The binder covered a face of β-strands and adjoining loops on a cupin domain-containing protein from Actinomycetes, a largely nonpolar surface with charged side chains among the hydrophobic ones. All structures and effects on binding described here were computed, not measured.

Target sequence: MEILPEGNKDYVYGGRFTGTVQLEMIIEAATESLADVPNLGAVDVARIHHKDGAVTHWHTHPGGQILTLAAGVGRVGSDEGTTTGILPGTVIRTEPNERHWHGADEGSDCVWHSVVWGVTDWSDDNPLEGK

Starting binder, a 67-residue minibinder: SNVFQLEKLTDEQKTRLFRPIARMMLEDGLSKEDALDIVAKILRSIIKSPEDYERARSVFEEVLREL

Here is the predicted structure of the unmutated complex.
Amino acid sequence: MEILPEGNKDYVYGGRFTGTVQLEMIIEAATESLADVPNLGAVDVARIHHKDGAVTHWHTHPGGQILTLAAGVGRVGSDEGTTTGILPGTVIRTEPNERHWHGADEGSDCVWHSVVWGVTDWSDDNPLEGK
Amino acid sequence: SNVFQLEKLTDEQKTRLFRPIARMMLEDGLSKEDALDIVAKILRSIIKSPEDYERARSVFEEVLREL
Repeated sequence: MEILPEGNKDYVYGGRFTGTVQLEMIIEAATESLADVPNLGAVDVARIHHKDGAVTHWHTHPGGQILTLAAGVGRVGSDEGTTTGILPGTVIRTEPNERHWHGADEGSDCVWHSVVWGVTDWSDDNPLEGK
Repeated sequence: SNVFQLEKLTDEQKTRLFRPIARMMLEDGLSKEDALDIVAKILRSIIKSPEDYERARSVFEEVLREL
């Protein structure tokens, strides 16, 4: 039995999360068989585990992001508002450079499948911070 | 600045992208039917040409068939 290390091993996202998040890189842009394919060298594919309502900070992706909820209950937000209670099978597509965030719904765990194009532009803005 | 254009990839390049994605989906408990439904929805949202959509969808179906 191996307990995954605390924090994240995420060199793509820089660990910009509000709690316990584990990122498993499935395809890394800088490695192996896709690095030599034009237009695929900037693609990252990840399985992202969120615990106890943990979410990302606000961010953008130059080429956009596709998120599919694989397990648990999710939530996402954009400048247009927040959607909660997201169930497995749901697909979210963000536009290039669209500000957004995603994660687990309050009090829930979840797993997102993520496809990202380009280097993520992170904000310091925590979407769960009270105002 | 480059917008990702999946339809411009060859069938071999599509397969190299799709196979690890499909494997991840199946490992996480999605059926092949559900994986195809999800990916087909994604492909329809990003590929405008019906011919290019059908080509990409067919490549993903073949990837699933081999897993």

At the start, the binder's first helix lay across target Ile26, Ile27, Val45, Arg47 and His113. Its second helix covered target Ile66, Thr68, Val91 and Arg93, and its N-terminal loop reached Leu40 and Trp117. Each variant was made from the working design, the best so far, and compared with it.

R16K with D28L came out far behind in the prediction. Binder Arg16 had formed a salt bridge with target Asp36 and a hydrogen bond to the Ser33 backbone, while binder Asp28 had paired with Arg47 and hydrogen-bonded to His113. Leucine can make neither of those aspartate bonds, a plausible cost, but the variant could not be reliably placed on the target.

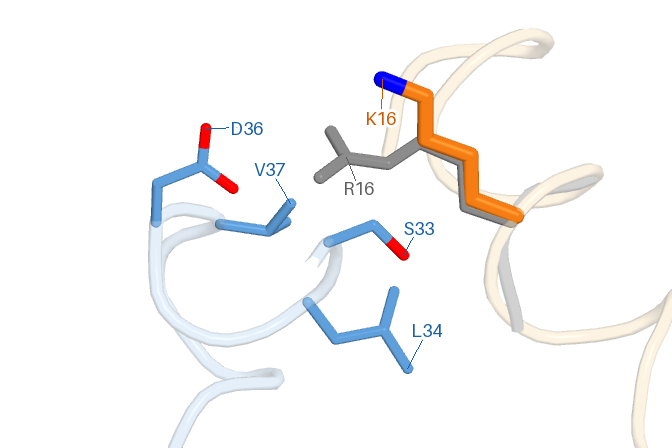
R16K near Ser33, Leu34 and Asp36, with the old side chain gray, the new one orange and target residues blue. Only one of the repeated predictions is pictured each time, with dashes for its possible hydrogen bonds; the discussion ignores those that don't recur across predictions.

F4N, L17G, P20W and E27T together ranked much lower. Binder Phe4 and Leu17 had rested against target Leu40, Pro20 against Ile27, and Glu27 had paired with Arg47. The edits removed two hydrophobic side chains and a charge while adding bulk at position 20. With no dependable model of the complex, their effects could not be separated.

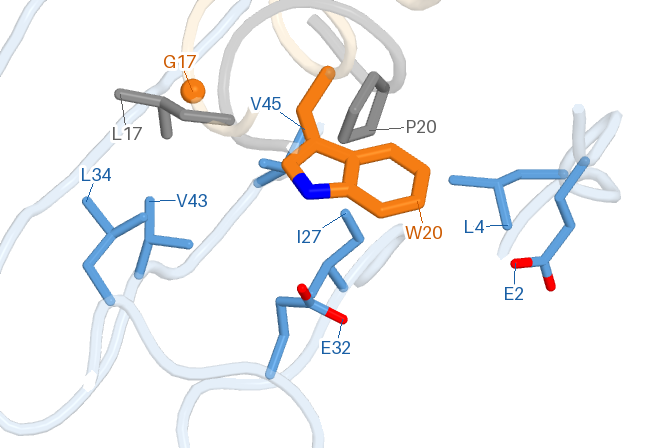
P20W and L17G with target Ile27, Leu34, Val43 and Val45.

For F4L, L17I and P20N, predicted affinity was far lower, and the binding position was uncertain. The first two edits kept hydrophobic character, so shape may have mattered where binder Phe4 had met target Asn39, Leu40 and Trp117. Asn20 also brought a polar amide to a position that had faced nonpolar target Ile27.

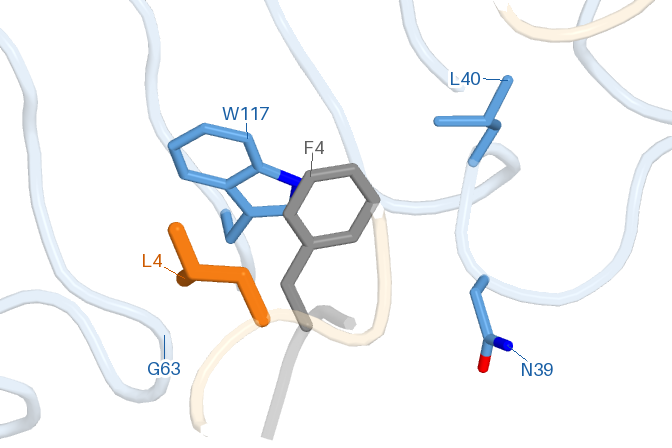
F4L beside target Asn39, Leu40 and Trp117.

The combination of F4H, P20A and I21M was predicted to strengthen binding and became the working design. The binder shifted: His4 kept contact with target Trp117 but exchanged Asn39 and Leu40 for Gly64, Ile66 and Arg93. A flat, polar ring probably suited this mixed site. Binder Ala20 stayed against Ile27, while Met21 moved from Val45 to Val115, joined there by Leu17. Binder Leu9 and Gln13 lost their contacts, and Arg16 lost its bond to Ser33. No single edit could be credited.

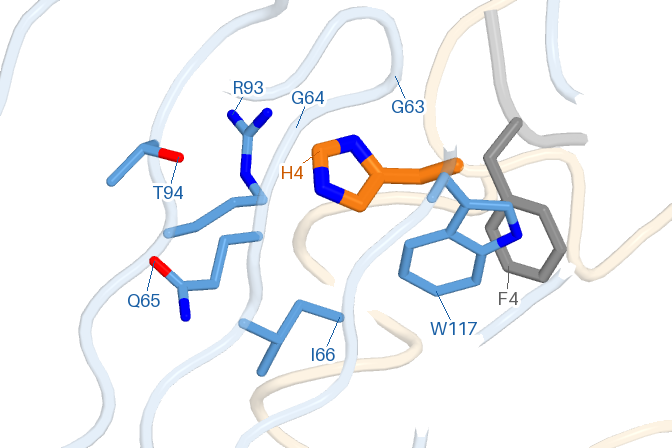
F4H among target Gly64, Ile66, Arg93 and Trp117.

D28W with I42L was expected to reduce affinity sharply and gave no trustworthy complex. Tryptophan removed the charge that binder Asp28 had offered target Arg47 and put a large ring by Ala70 and His113. Leucine at 42 changed the branching of a side chain seated on target Ile66 and Val91. Either could have spoiled the fit.

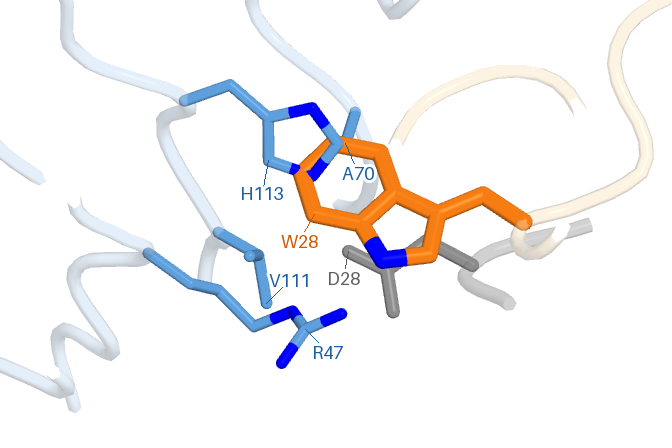
D28W near target Arg47, Ala70 and His113.

I38K and I42F, both in the second helix, also ranked far lower. Binder Ile38 had touched target Thr68 and Gly89, and Ile42 had covered Ile66 and Val91. A charge and a bulky ring may have fitted poorly on these largely nonpolar strands, though the modelled placement was too uncertain to show it.

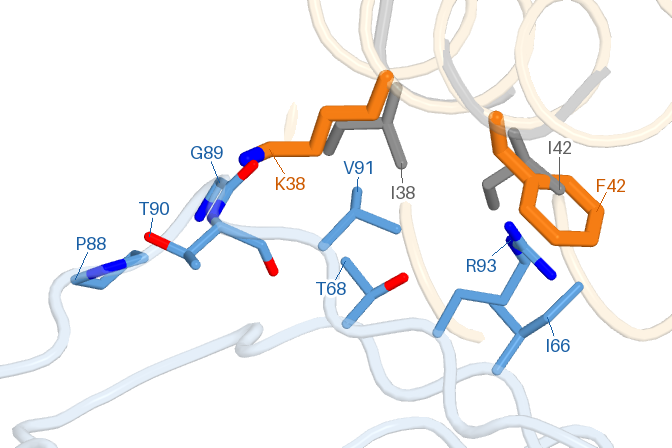
I42F and I38K facing target Ile66, Thr68, Gly89 and Val91.

R16E with L30I came out ahead in the prediction, and both edits were kept. Binder Arg16, by then paired with target Glu32 and lying against Leu34, gave way to a glutamate that only grazed Ile27. Ile30 brushed target Ala70 and His113, where leucine had made no lasting contact, and binder Met24 lost touch with Ile26. These contacts did not readily explain the gain.

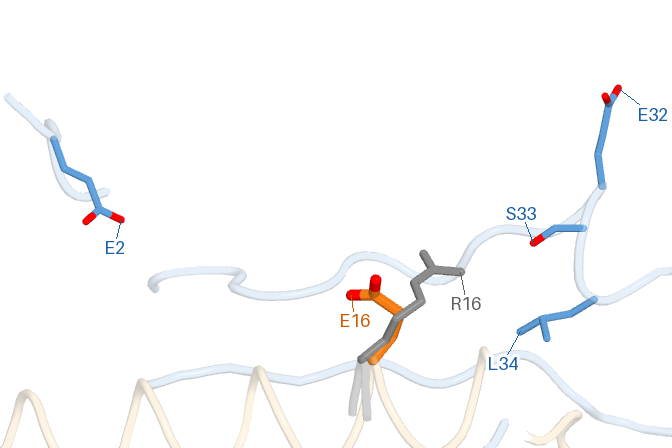
R16E near target Glu32, Ser33 and Leu34.

With E27D and I30V, predicted affinity fell a long way. Each side chain became one carbon shorter. Binder Asp27 scarcely reached target Arg47, with which Glu27 had formed a salt bridge, and Val30 lost the light contact with Ala70 and His113. Reduced reach was a plausible cause at either position.

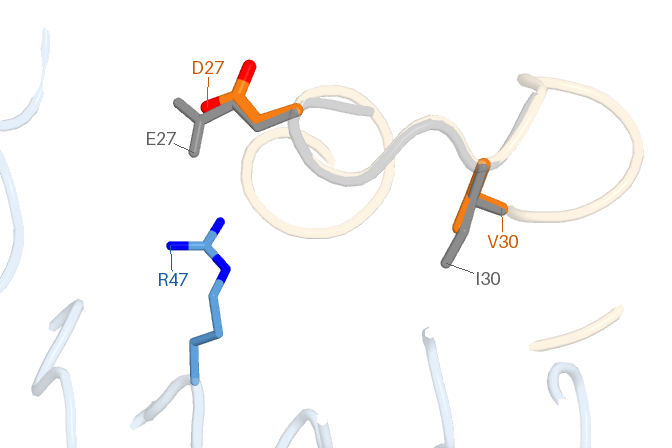
E27D and I30V with target Arg47.

Q5Y, L9R and Q13L were predicted to weaken binding greatly. The binder moved, and Tyr5 did not keep the contacts Gln5 had made with target Leu40 and Trp117. Binder positions 9 and 13 had no steady contact before or after, so any effect from them was probably indirect.

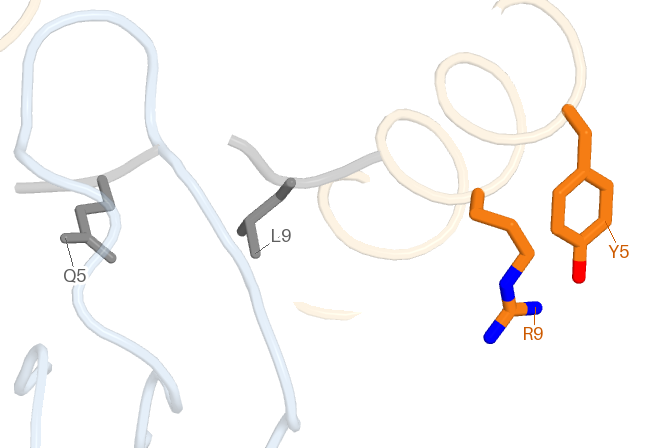
Q5Y and L9R, with no target residue near enough to draw.

V3A with E27R ranked higher and was carried forward. Binder position 3 made no consistent contact as either residue. Arg27 gave up the salt bridge to target Arg47 and formed one with target Glu24, despite lying near the like charge of Arg47. This suggested that a long side chain of either charge could find a partner here, although the edit was not tested alone.

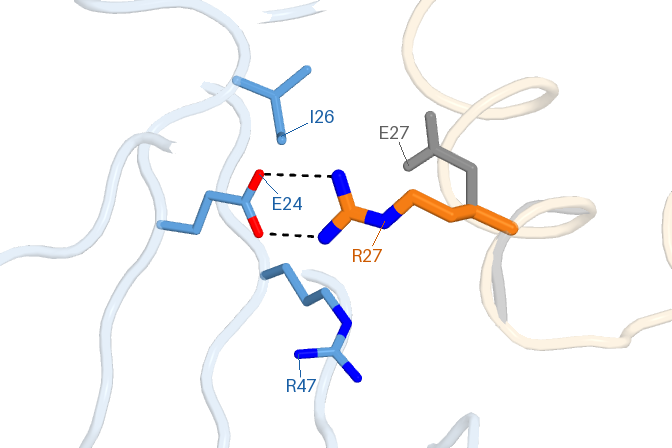
E27R with target Glu24, Ile26 and Arg47.

R23K, R27M, D28G and I42L together fell far behind in the prediction, with no reliable placement. Binder Arg23, Arg27 and Asp28 had formed salt bridges with target Glu2, Glu24 and Arg47, respectively. Methionine and glycine could not keep the latter two, and glycine may also have loosened the helix. The side chain over target Ile66 and Val91 changed shape as well.

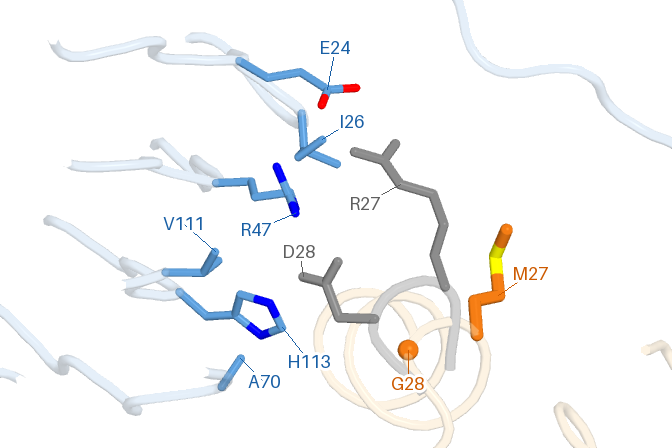
D28G and R27M near target Glu24, Arg47 and His113.

Predicted affinity was also much lower for R23H, R27Q and D28N, whose complex was again uncertain. These residues could still form hydrogen bonds, but largely removed the charges behind the same three salt bridges. Asparagine is close to aspartate in size, which hinted that polarity alone was not enough along this stretch.

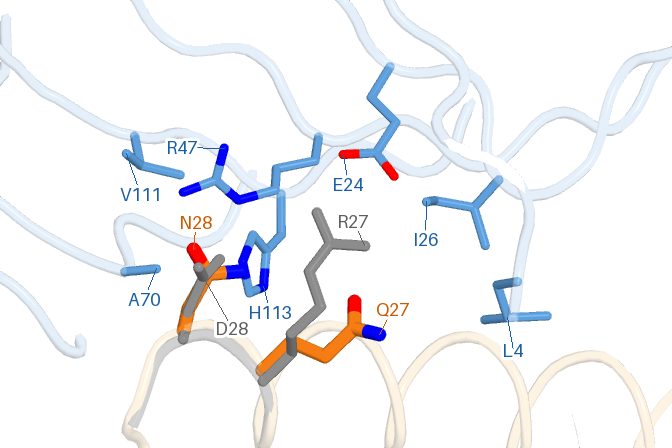
D28N and R27Q beside target Glu24, Arg47 and His113.

Q5G with A56S left predicted affinity about the same and was not adopted. Binder Gln5 had lain against target Gly63 and Trp117, whereas Gly5 made a backbone-to-backbone hydrogen bond with Gly63. Binder His4 gained contact with Arg93 and Leu6 with Trp117, perhaps offsetting the missing side chain. Position 56, in the third helix, stayed out of the interface.

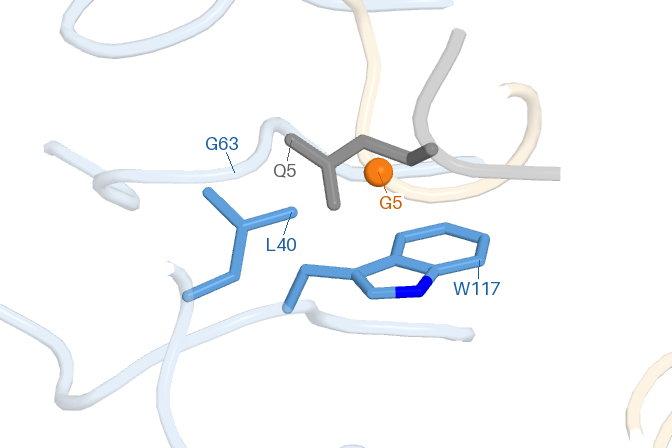
Q5G near target Leu40, Gly63 and Trp117.

D28W with I42L, tried again on the newer working design, again ranked far lower and could not be placed with confidence. Binder Asp28 had still been bonded to target Arg47 and His113, and Ile42 had still covered Ile66 and Val91. The intervening edits had evidently not made this pair tolerable.

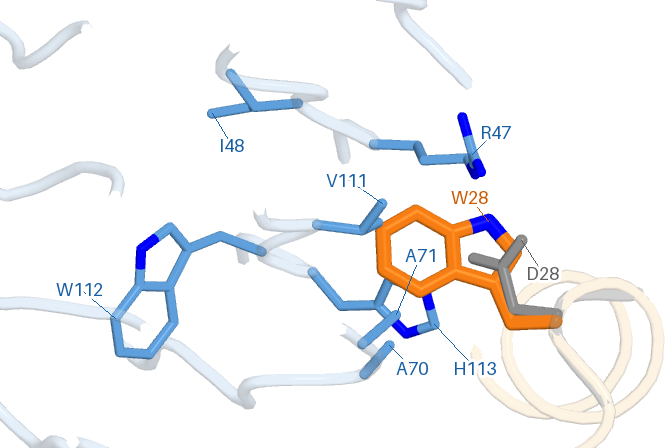
D28W with target Arg47, Ala70, Val111 and His113.

L6V, E12M, M24T and K41R were expected to enhance affinity, and all four entered the working design. Binder Thr24 kept methionine's contacts with target Arg47 and His113 but not Val45; a small polar residue may have suited those neighbours. Arg41 preserved lysine's hydrogen bond to the target Gly89 backbone, Val6 skimmed Trp117, and Met12 made no steady contact. Binder Ala3 now met target Pro96, and His4 gained a backbone hydrogen bond with Gly63 and contact with Gly64. Gln5 lost its packing against Trp117, as did Leu17 against Val115. The gain may have come partly from the reseated loop.

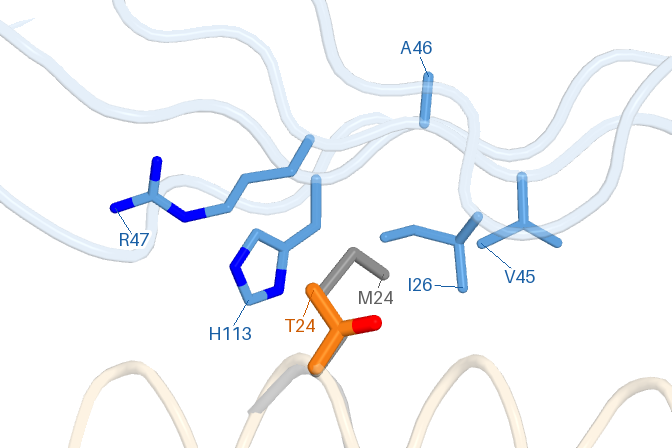
M24T among target Val45, Arg47 and His113.

L9F, Q13W and I38S were predicted to weaken binding severely, leaving no credible bound position. Binder Leu9 had only brushed target Leu40, and Gln13 had been free of steady contacts, so the new rings had no established site to fill. Serine removed most of the side chain with which binder Ile38 had covered target Thr68, a possible cost.

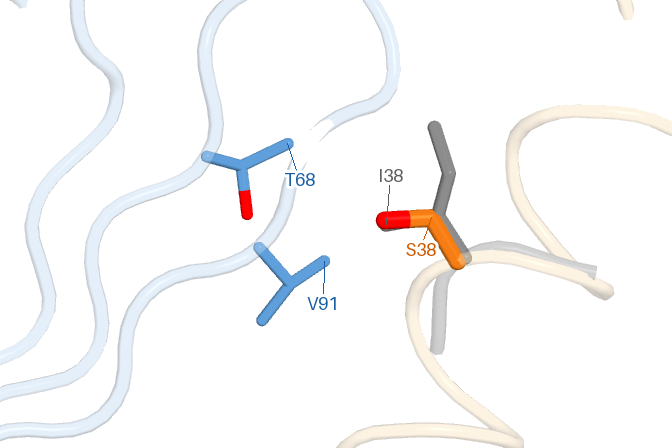
I38S near target Thr68 and Val91.

The best design overall carried V3A, F4H, L6V, E12M, R16E, P20A, I21M, M24T, E27R, L30I and K41R. It ranked far above the start, with a confidently predicted interface.

Final sequence: SNAHQVEKLTDMQKTELFRAMARTMLRDGISKEDALDIVARILRSIIKSPEDYERARSVFEEVLREL

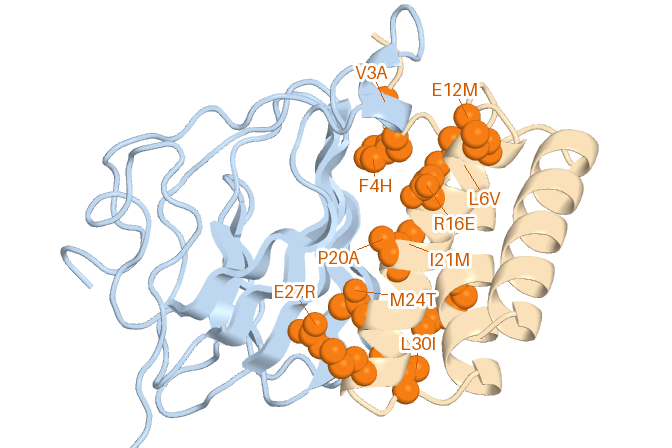
The final complex, with the target pale blue, the binder pale orange and side chains changed from the start as orange spheres.

Against this target, the predictions favored hydrophobic packing bordered by specific polar bonds. Binder His4 sat among target Ile66, Arg93 and Trp117 and hydrogen-bonded to the backbone of Gly63 and Thr94. In the first helix, a small Ala20 faced target Ile27, methionines 21 and 25 covered Val115 and His113, and Thr24 lay against Arg47 and His113. Charged binder residues completed that patch, Arg27 pairing with target Glu24 and Asp28 bonding to Arg47 and His113. Binder isoleucines 30, 38 and 42 covered target Ala70, Thr68 and the Ile66–Val91 pair, respectively, while Arg41 hydrogen-bonded to the Gly89 backbone and Ser45 to Arg93.

The predictions argued most consistently against replacing binder Asp28, Ile38 or Ile42, and against short or uncharged residues at 27: every such variant ranked far lower. Because edits always came in groups, these preferences remained inferences about individual positions.